# Nanobody substitutions against a glycine cleavage system H protein

The target was a probable glycine cleavage system H protein from Candidatus Methanomassiliicoccus intestinalis. The site spanned a helical patch, neighbouring strands and adjoining loops. All structures and binding effects described here were predicted by a model, and none was measured experimentally.

Target sequence: MADGNEVRDDRYYSKTHEWILIEGDTAKIGMTDYAQEQMSELVYAELPAVGKKYQQGDLFGQVESIKTVAAVNCPADCEVMEINSEIMNDPLIINQSPYDKGWFAVVKIDKPDLSNLLNPEEYRKHIGL

Starting nanobody: DVQLVESGGGLVQPGGSLRLSCAASGRNIRLYGSGWFRQAPGKEREFVVAIFPNGKTEDAVSLEGRFTISRDNAKNTVYLQINSLRPEDTAVYYCASVVAGLFVDDFDEEDVDYWGQGTLVTVSS

Backbone model:
Amino acid sequence: MADGNEVRDDRYYSKTHEWILIEGDTAKIGMTDYAQEQMSELVYAELPAVGKKYQQGDLFGQVESIKTVAAVNCPADCEVMEINSEIMNDPLIINQSPYDKGWFAVVKIDKPDLSNLLNPEEYRKHIGL
Amino acid sequence: DVQLVESGGGLVQPGGSLRLSCAASGRNIRLYGSGWFRQAPGKEREFVVAIFPNGKTEDAVSLEGRFTISRDNAKNTVYLQINSLRPEDTAVYYCASVVAGLFVDDFDEEDVDYWGQGTLVTVSS
């Protein structure tokens, strides 16, 4: 039962509710449990382009629900290696499994700037926990 | 490159109205929060009004509803309608864009990542 309060301890977060799970020189990027709960049922997701380089803060994608539309901002400088085509076909996967099945992209990273990101405890405080 | 260009400022008489425009490029205003701040001579810059991606608006309570924000997503342009102008409304008006988190309820100046150059509104006394 997703209530928007789950925060995983293995990744970093942005103030705009993106997560990045760093695994050596690659990472996965997605949106948080808090964000999917606030959006309500998602009906559309637009993912970044495979092979494209992004800088921290760049527009990385977008999500839409019946209530609103929101940018997905790139949490770190990166190059997109793979996208999750399943969430484009079924955006509800993001609502159901934001940290596991609902990932947006696998990216290549080099020395990411973590000073602008939140660790899990800082993110909990950011969302009022 | 994100650029915000204000226009529509000028000299107006008390009780008049004025519409300011903010043409945005390099950022899709449909996906981000947009707003207006102003700075009167010798004072700190202050929040005026904001519009969020879902179309919800927020205004500074002290301005008594005289300031209305709108946008035209097709033209990527944000507007500020100022009614019942008073001499104390004399200020440079700045367009602002924030990296809106999905649920920004408060349009904080510290979250603004792009500013326009400003447009001067002068209300004669």

Numbering runs sequentially along each chain, without an antibody scheme. Each variant was made from the parent sequence, the best design at that point.

## Arg30Gln/Leu31Gln/Gly101Leu/Phe103Leu

In the binder's CDR1, Arg30 formed a salt bridge with target Glu64, and Leu31 lay against target Leu59, Gln62, Val69 and Ala71. In CDR3, Gly101 had no steady contact, while Phe103 met target Tyr34, Ala35, Gln38 and Met39. The predicted effect on binding was a large reduction. The variant could not be placed reliably, perhaps because it gave up both a charge pair and hydrophobic surface.

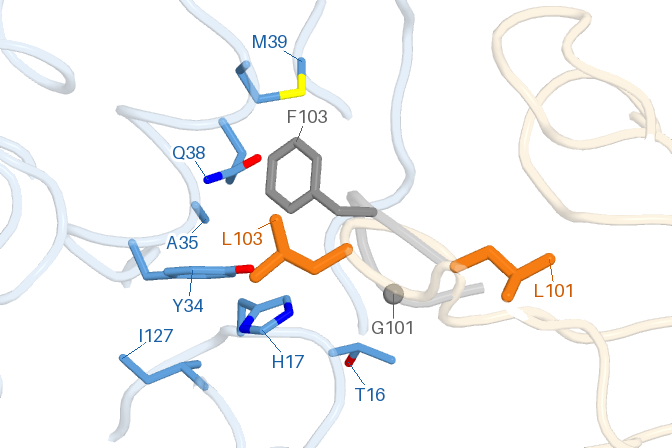
Phe103Leu and Gly101Leu are overlaid on the parent pose, with old side chains gray, new ones orange and target residues, including Tyr34 and Met39, blue. In every panel, a dashed line is a polar contact in that particular model; the text follows the consensus of the predictions, so the two can differ.

## Val99Ala/Leu102Ser

In CDR3, Val99 touched target Thr16, and Leu102 touched target His17, Ala35, Met39 and Ala70. Carrying both substitutions, the nanobody was predicted to be a much stronger binder, and it became the parent sequence.

Ala99 only grazed target Thr16 and Asn73. Ser102 stayed against target Ala70 and hydrogen-bonded to target Thr68 and the Val69 backbone. Binder Tyr32 gained packing against target Asn73, as did binder Phe103 against target Ala70. Smaller side chains may have let the loop settle closer, though neither substitution was tested alone.

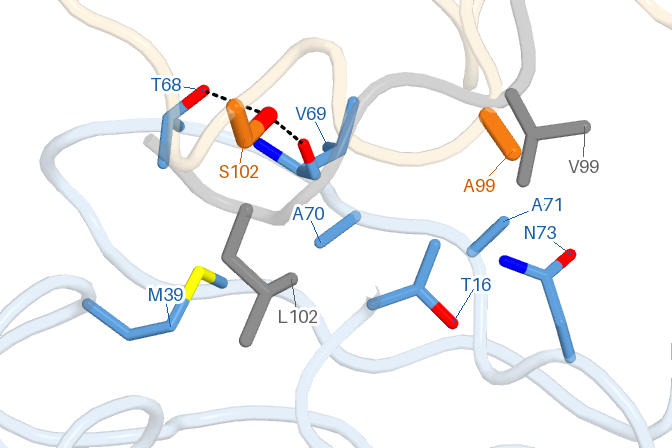
Leu102Ser and Val99Ala are shown with target Thr16, Thr68, Val69 and Ala70.

## Leu31Tyr/Phe103Trp

Leu31 occupied the patch around target Val69 and Ala71, while Phe103 now contacted target His17, Ala35, Gln38, Met39 and Ala70. This variant was expected to attach far less firmly and was dropped. No dependable pose emerged, suggesting that one or both larger rings did not fit.

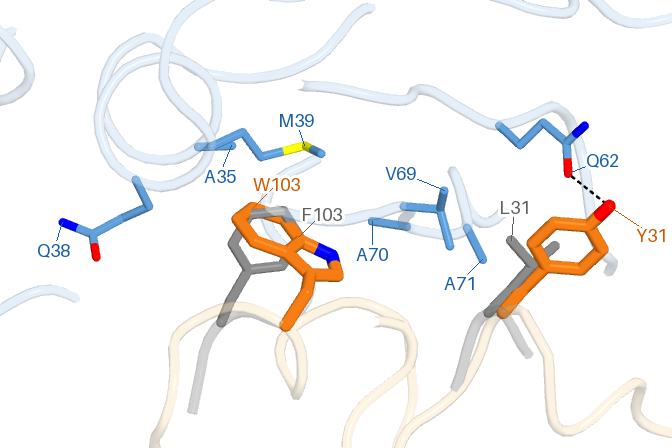
Phe103Trp and Leu31Tyr appear with target Gln38, Met39, Gln62 and Val69.

## Pro53Val/Ala100His

Pro53 in CDR2 rested on target Val69, and Ala100 in CDR3 on target Thr16. The model expected binding to fall sharply, so the parent sequence stood. Val53 kept its contact, but His100 scarcely reached target Thr16, and binder Asn54 lost target Thr68. Losing proline's rigidity or adding histidine's bulk may have shifted the loops.

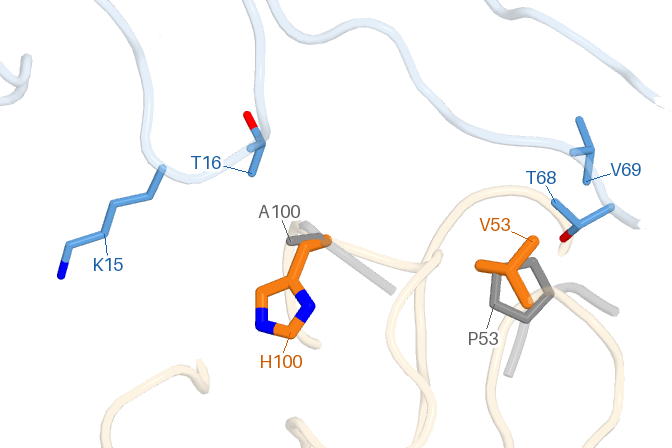
Pro53Val and Ala100His are drawn with target Thr16, Thr68 and Val69.

## Lys56Arg

Lys56 in CDR2 had no steady target contact. Judged against the parent sequence, the computed effect was an improvement, and the substitution was kept. Arg56 preserved the positive charge and also lacked a steady partner, so the contacts did not explain the gain.

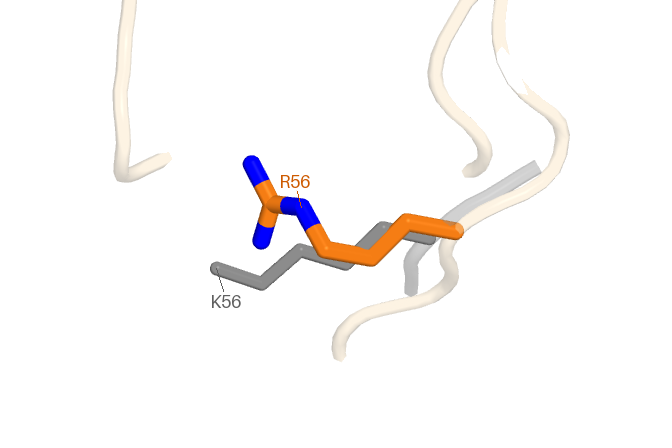
Lys56Arg is shown with no target residue near enough to draw.

## Asn54Phe/Ala100Pro

Asn54 in CDR2 lay against target Thr68, and Ala100 against target Thr16. With these substitutions, the nanobody was modelled as a much weaker binder and was set aside. Its position was unresolved. Phenylalanine may have crowded the contact, or proline may have distorted CDR3.

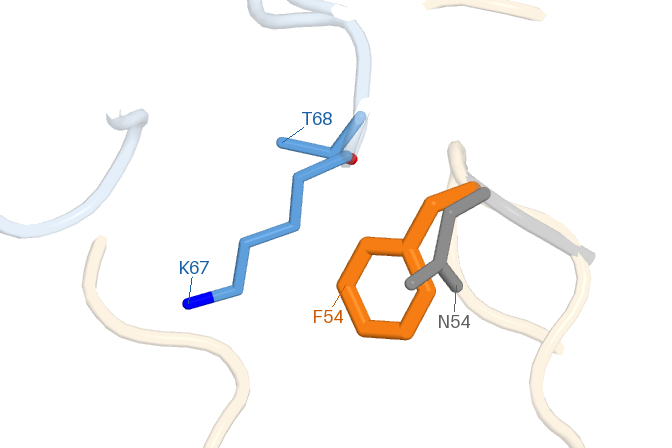
Asn54Phe is overlaid on the parent pose beside target Lys67 and Thr68.

## Ser102Val/Phe103Met

Ser102 hydrogen-bonded to target Thr68 and Val69, and Phe103 lay against the target's helical patch. The variant was predicted to attach less firmly and was not kept.

Val102 touched target Ala35, Met39 and Ala70 but had no hydroxyl for those bonds, and Met103 reached only target His17 and Tyr34. Binder Asn54 gained a hydrogen bond to the target Lys67 backbone, while binder Tyr32 and Ala100 lost target Leu59 and Thr16, respectively. Losing the hydroxyl, the ring or both probably outweighed the new contacts.

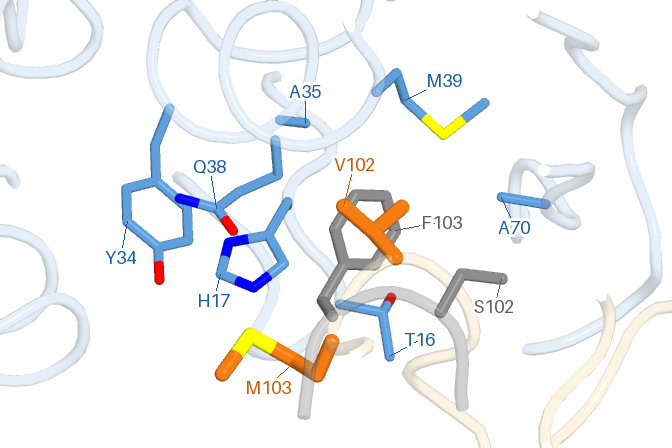
Phe103Met and Ser102Val appear with target His17, Tyr34, Met39 and Ala70.

## Tyr32Lys/Ser102Thr

Tyr32 in CDR1 lay across target Leu59, Ala71 and Asn73, hydrogen-bonding to the last, and Ser102 bonded to target Thr68 and Val69. The model expected a steep fall in binding, and the parent sequence was retained. No reliable pose was found. Since threonine keeps a hydroxyl, the lost ring was a plausible cause, but the added methyl could also have interfered.

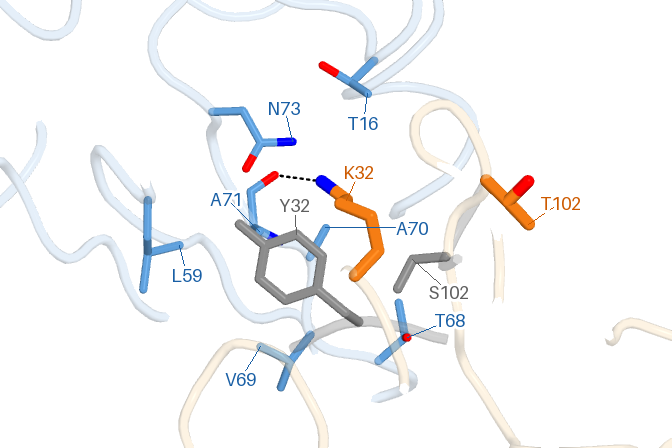
Tyr32Lys and Ser102Thr are shown with target Leu59, Thr68, Ala71 and Asn73.

## Leu31Phe/Phe103Trp

Leu31 sat on the target's strands and Phe103 on its helical patch. The predicted effect was a large reduction in binding, and neither substitution was kept. The pose was again uncertain, possibly from crowding. Both variants containing Trp103 also enlarged position 31, so the two effects could not be separated.

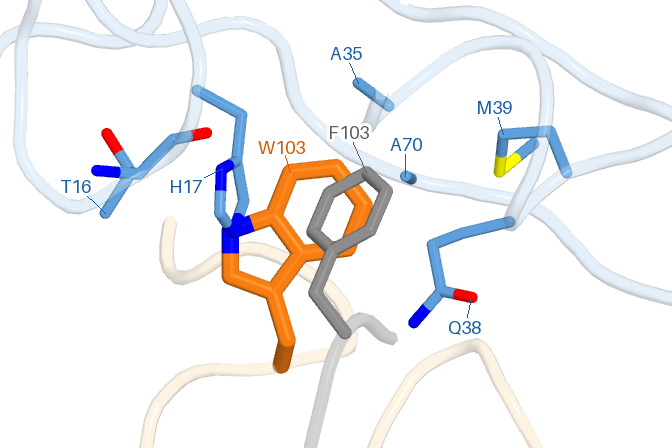
Phe103Trp is drawn among target His17, Ala35, Gln38 and Met39.

## Val98Ile/Phe103Tyr

Val98 in CDR3 had no steady contact, whereas Phe103 touched target His17, Ala35, Gln38, Met39 and Ala70. This variant was predicted to be a stronger binder and became the parent sequence. Tyr103 kept the same partners with no new hydrogen bond, and Ile98 gained none. The ring's fit appeared preserved, but the contacts left the improvement unexplained.

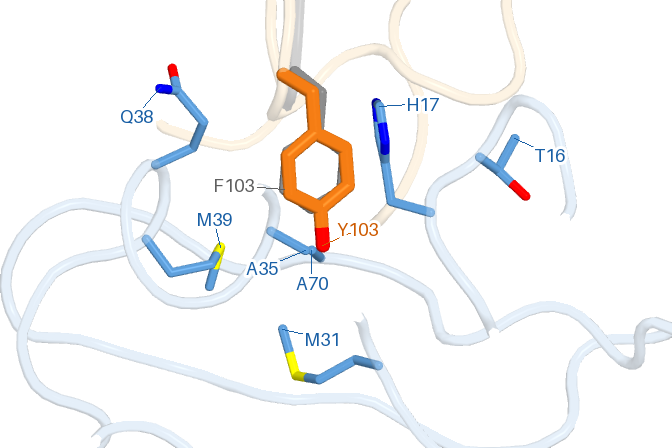
Phe103Tyr appears with target His17, Ala35, Gln38, Met39 and Ala70.

## Asn28Thr/Ala100Gly/Asp105Glu/Asp106Arg

Ala100 touched target Thr16, while Asn28 in CDR1 and both CDR3 aspartates lacked steady contacts. The variant was expected to attach more firmly, and all four substitutions were carried forward.

Thr28 brushed target Leu59, Gly100 brushed target Thr16, and Glu105 and Arg106 found no steady partners. New hydrogen bonds joined binder Arg30 to target Gln62 and the binder Ala99 backbone to target Asn73. Glycine may have let CDR3 adjust, although no single substitution could be credited.

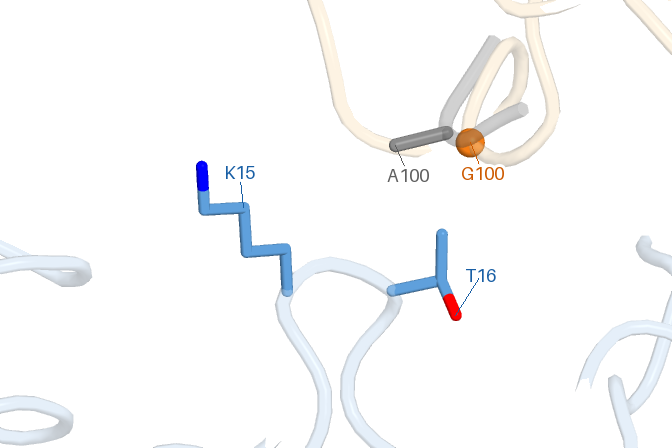
Ala100Gly is shown beside target Lys15 and Thr16.

## Thr28Ile/Tyr32Gln

Thr28 lightly touched target Leu59, and Tyr32 covered target Leu59, Ala71 and Asn73. The model expected binding to drop greatly, leaving the parent sequence unchanged. The variant had no trustworthy pose. Glutamine can hydrogen-bond but probably could not replace tyrosine's broad surface, and Ile28 may also have contributed.

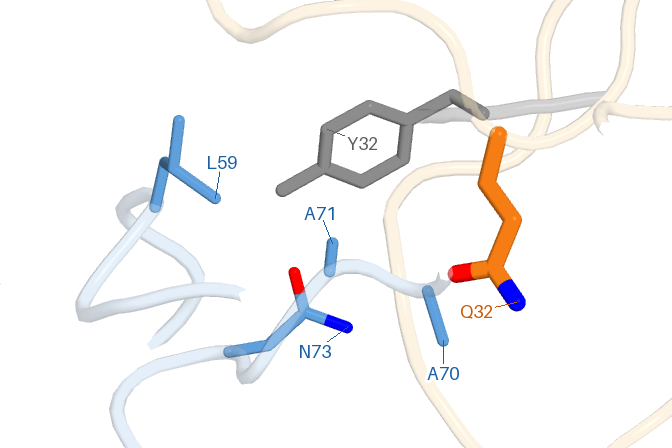
Tyr32Gln is overlaid on the parent pose with target Leu59, Ala71 and Asn73.

## Leu31Gln/Tyr32Trp/Gly100Ile/Tyr103Arg

Leu31 and Tyr32 shared target Leu59 and Ala71, Gly100 grazed target Thr16, and Tyr103 met the helical patch. The computed effect was a large loss of binding, and the variant was discarded. It could not be placed with confidence, plausibly because packing was disturbed in both loops at once.

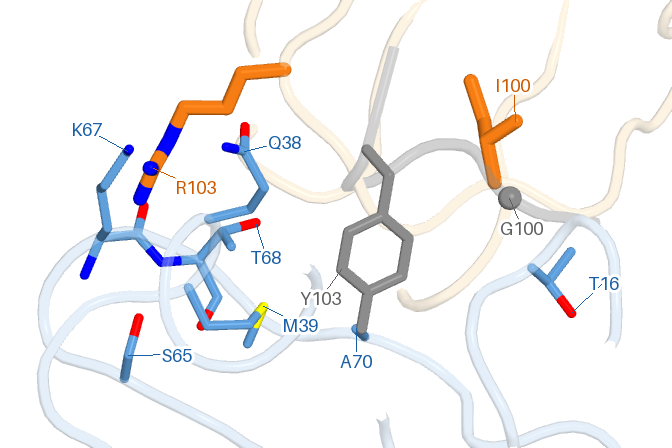
Tyr103Arg and Gly100Ile are overlaid on the parent pose near target Thr16, Gln38 and Met39.

## Arg30Leu/Ala99Asp

Arg30 engaged target Gln62 and Glu64, and the Ala99 backbone bonded to target Asn73. Carrying this pair, the nanobody was predicted to be a far weaker binder and was not retained. No clear pose emerged. Leucine cannot make arginine's polar contacts, and aspartate may have put a charge in a confined space.

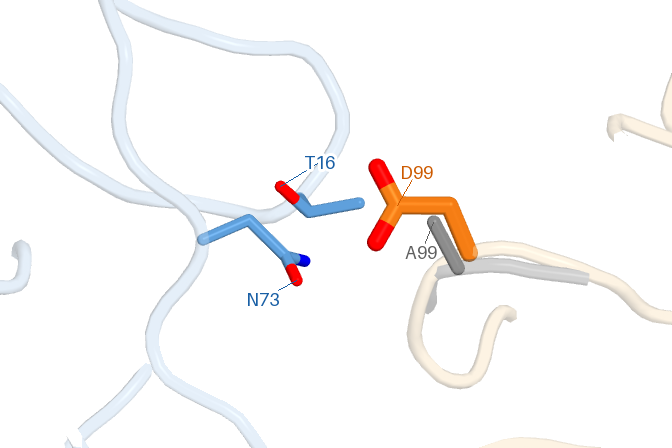
Ala99Asp is overlaid on the parent pose with target Thr16 and Asn73.

## Leu31Ala

Leu31 contacted target Leu59, Gln62, Val69 and Ala71. With alanine there, the binder was expected to attach less firmly, so leucine stayed. Ala31 reached only target Ala71, and binder Arg30 lost its bond to target Gln62, although the binder Asn54 backbone gained one to target Thr68. This isolated substitution suggested that leucine's reach was needed to cover the patch.

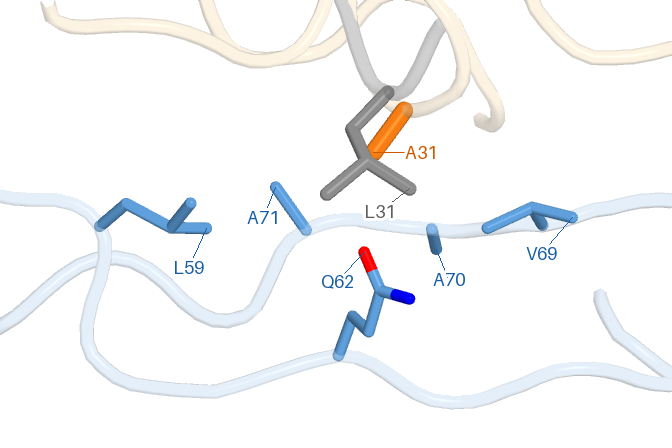
Leu31Ala is drawn with target Leu59, Gln62, Val69 and Ala71.

## The final design and the target's preferences

The best design carried Asn28Thr/Lys56Arg/Val98Ile/Val99Ala/Ala100Gly/Leu102Ser/Phe103Tyr/Asp105Glu/Asp106Arg. It was predicted to bind far better than the starting nanobody, with a confidently modelled interface.

Final sequence: DVQLVESGGGLVQPGGSLRLSCAASGRTIRLYGSGWFRQAPGKEREFVVAIFPNGRTEDAVSLEGRFTISRDNAKNTVYLQINSLRPEDTAVYYCASIAGGSYVERFDEEDVDYWGQGTLVTVSS

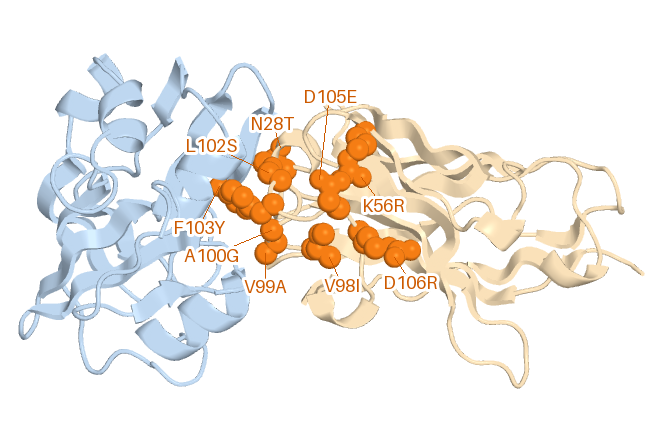
The whole complex shows the target in pale blue and the binder in pale orange, with substituted side chains as orange spheres.

In CDR1, the predictions favored arginine at 30 for target Glu64 and Gln62, leucine at 31 for the patch around target Val69, and tyrosine at 32 for target Leu59, Ala71 and Asn73. In CDR2, they favored keeping Pro53 and Asn54 against target Val69 and Thr68, with arginine at 56. In CDR3, they favored small residues at 99 and 100, serine at 102 for the target Val69 backbone, and tyrosine or phenylalanine at 103 against the helical patch.

The predictions argued most directly against shortening binder Leu31. On the evidence of combined substitutions only, they also disfavored replacing Arg30 or Tyr32, aromatic or polar residues at 31, aspartate at 99, bulk or proline at 100, larger residues at 102, and tryptophan or nonaromatic residues at 103.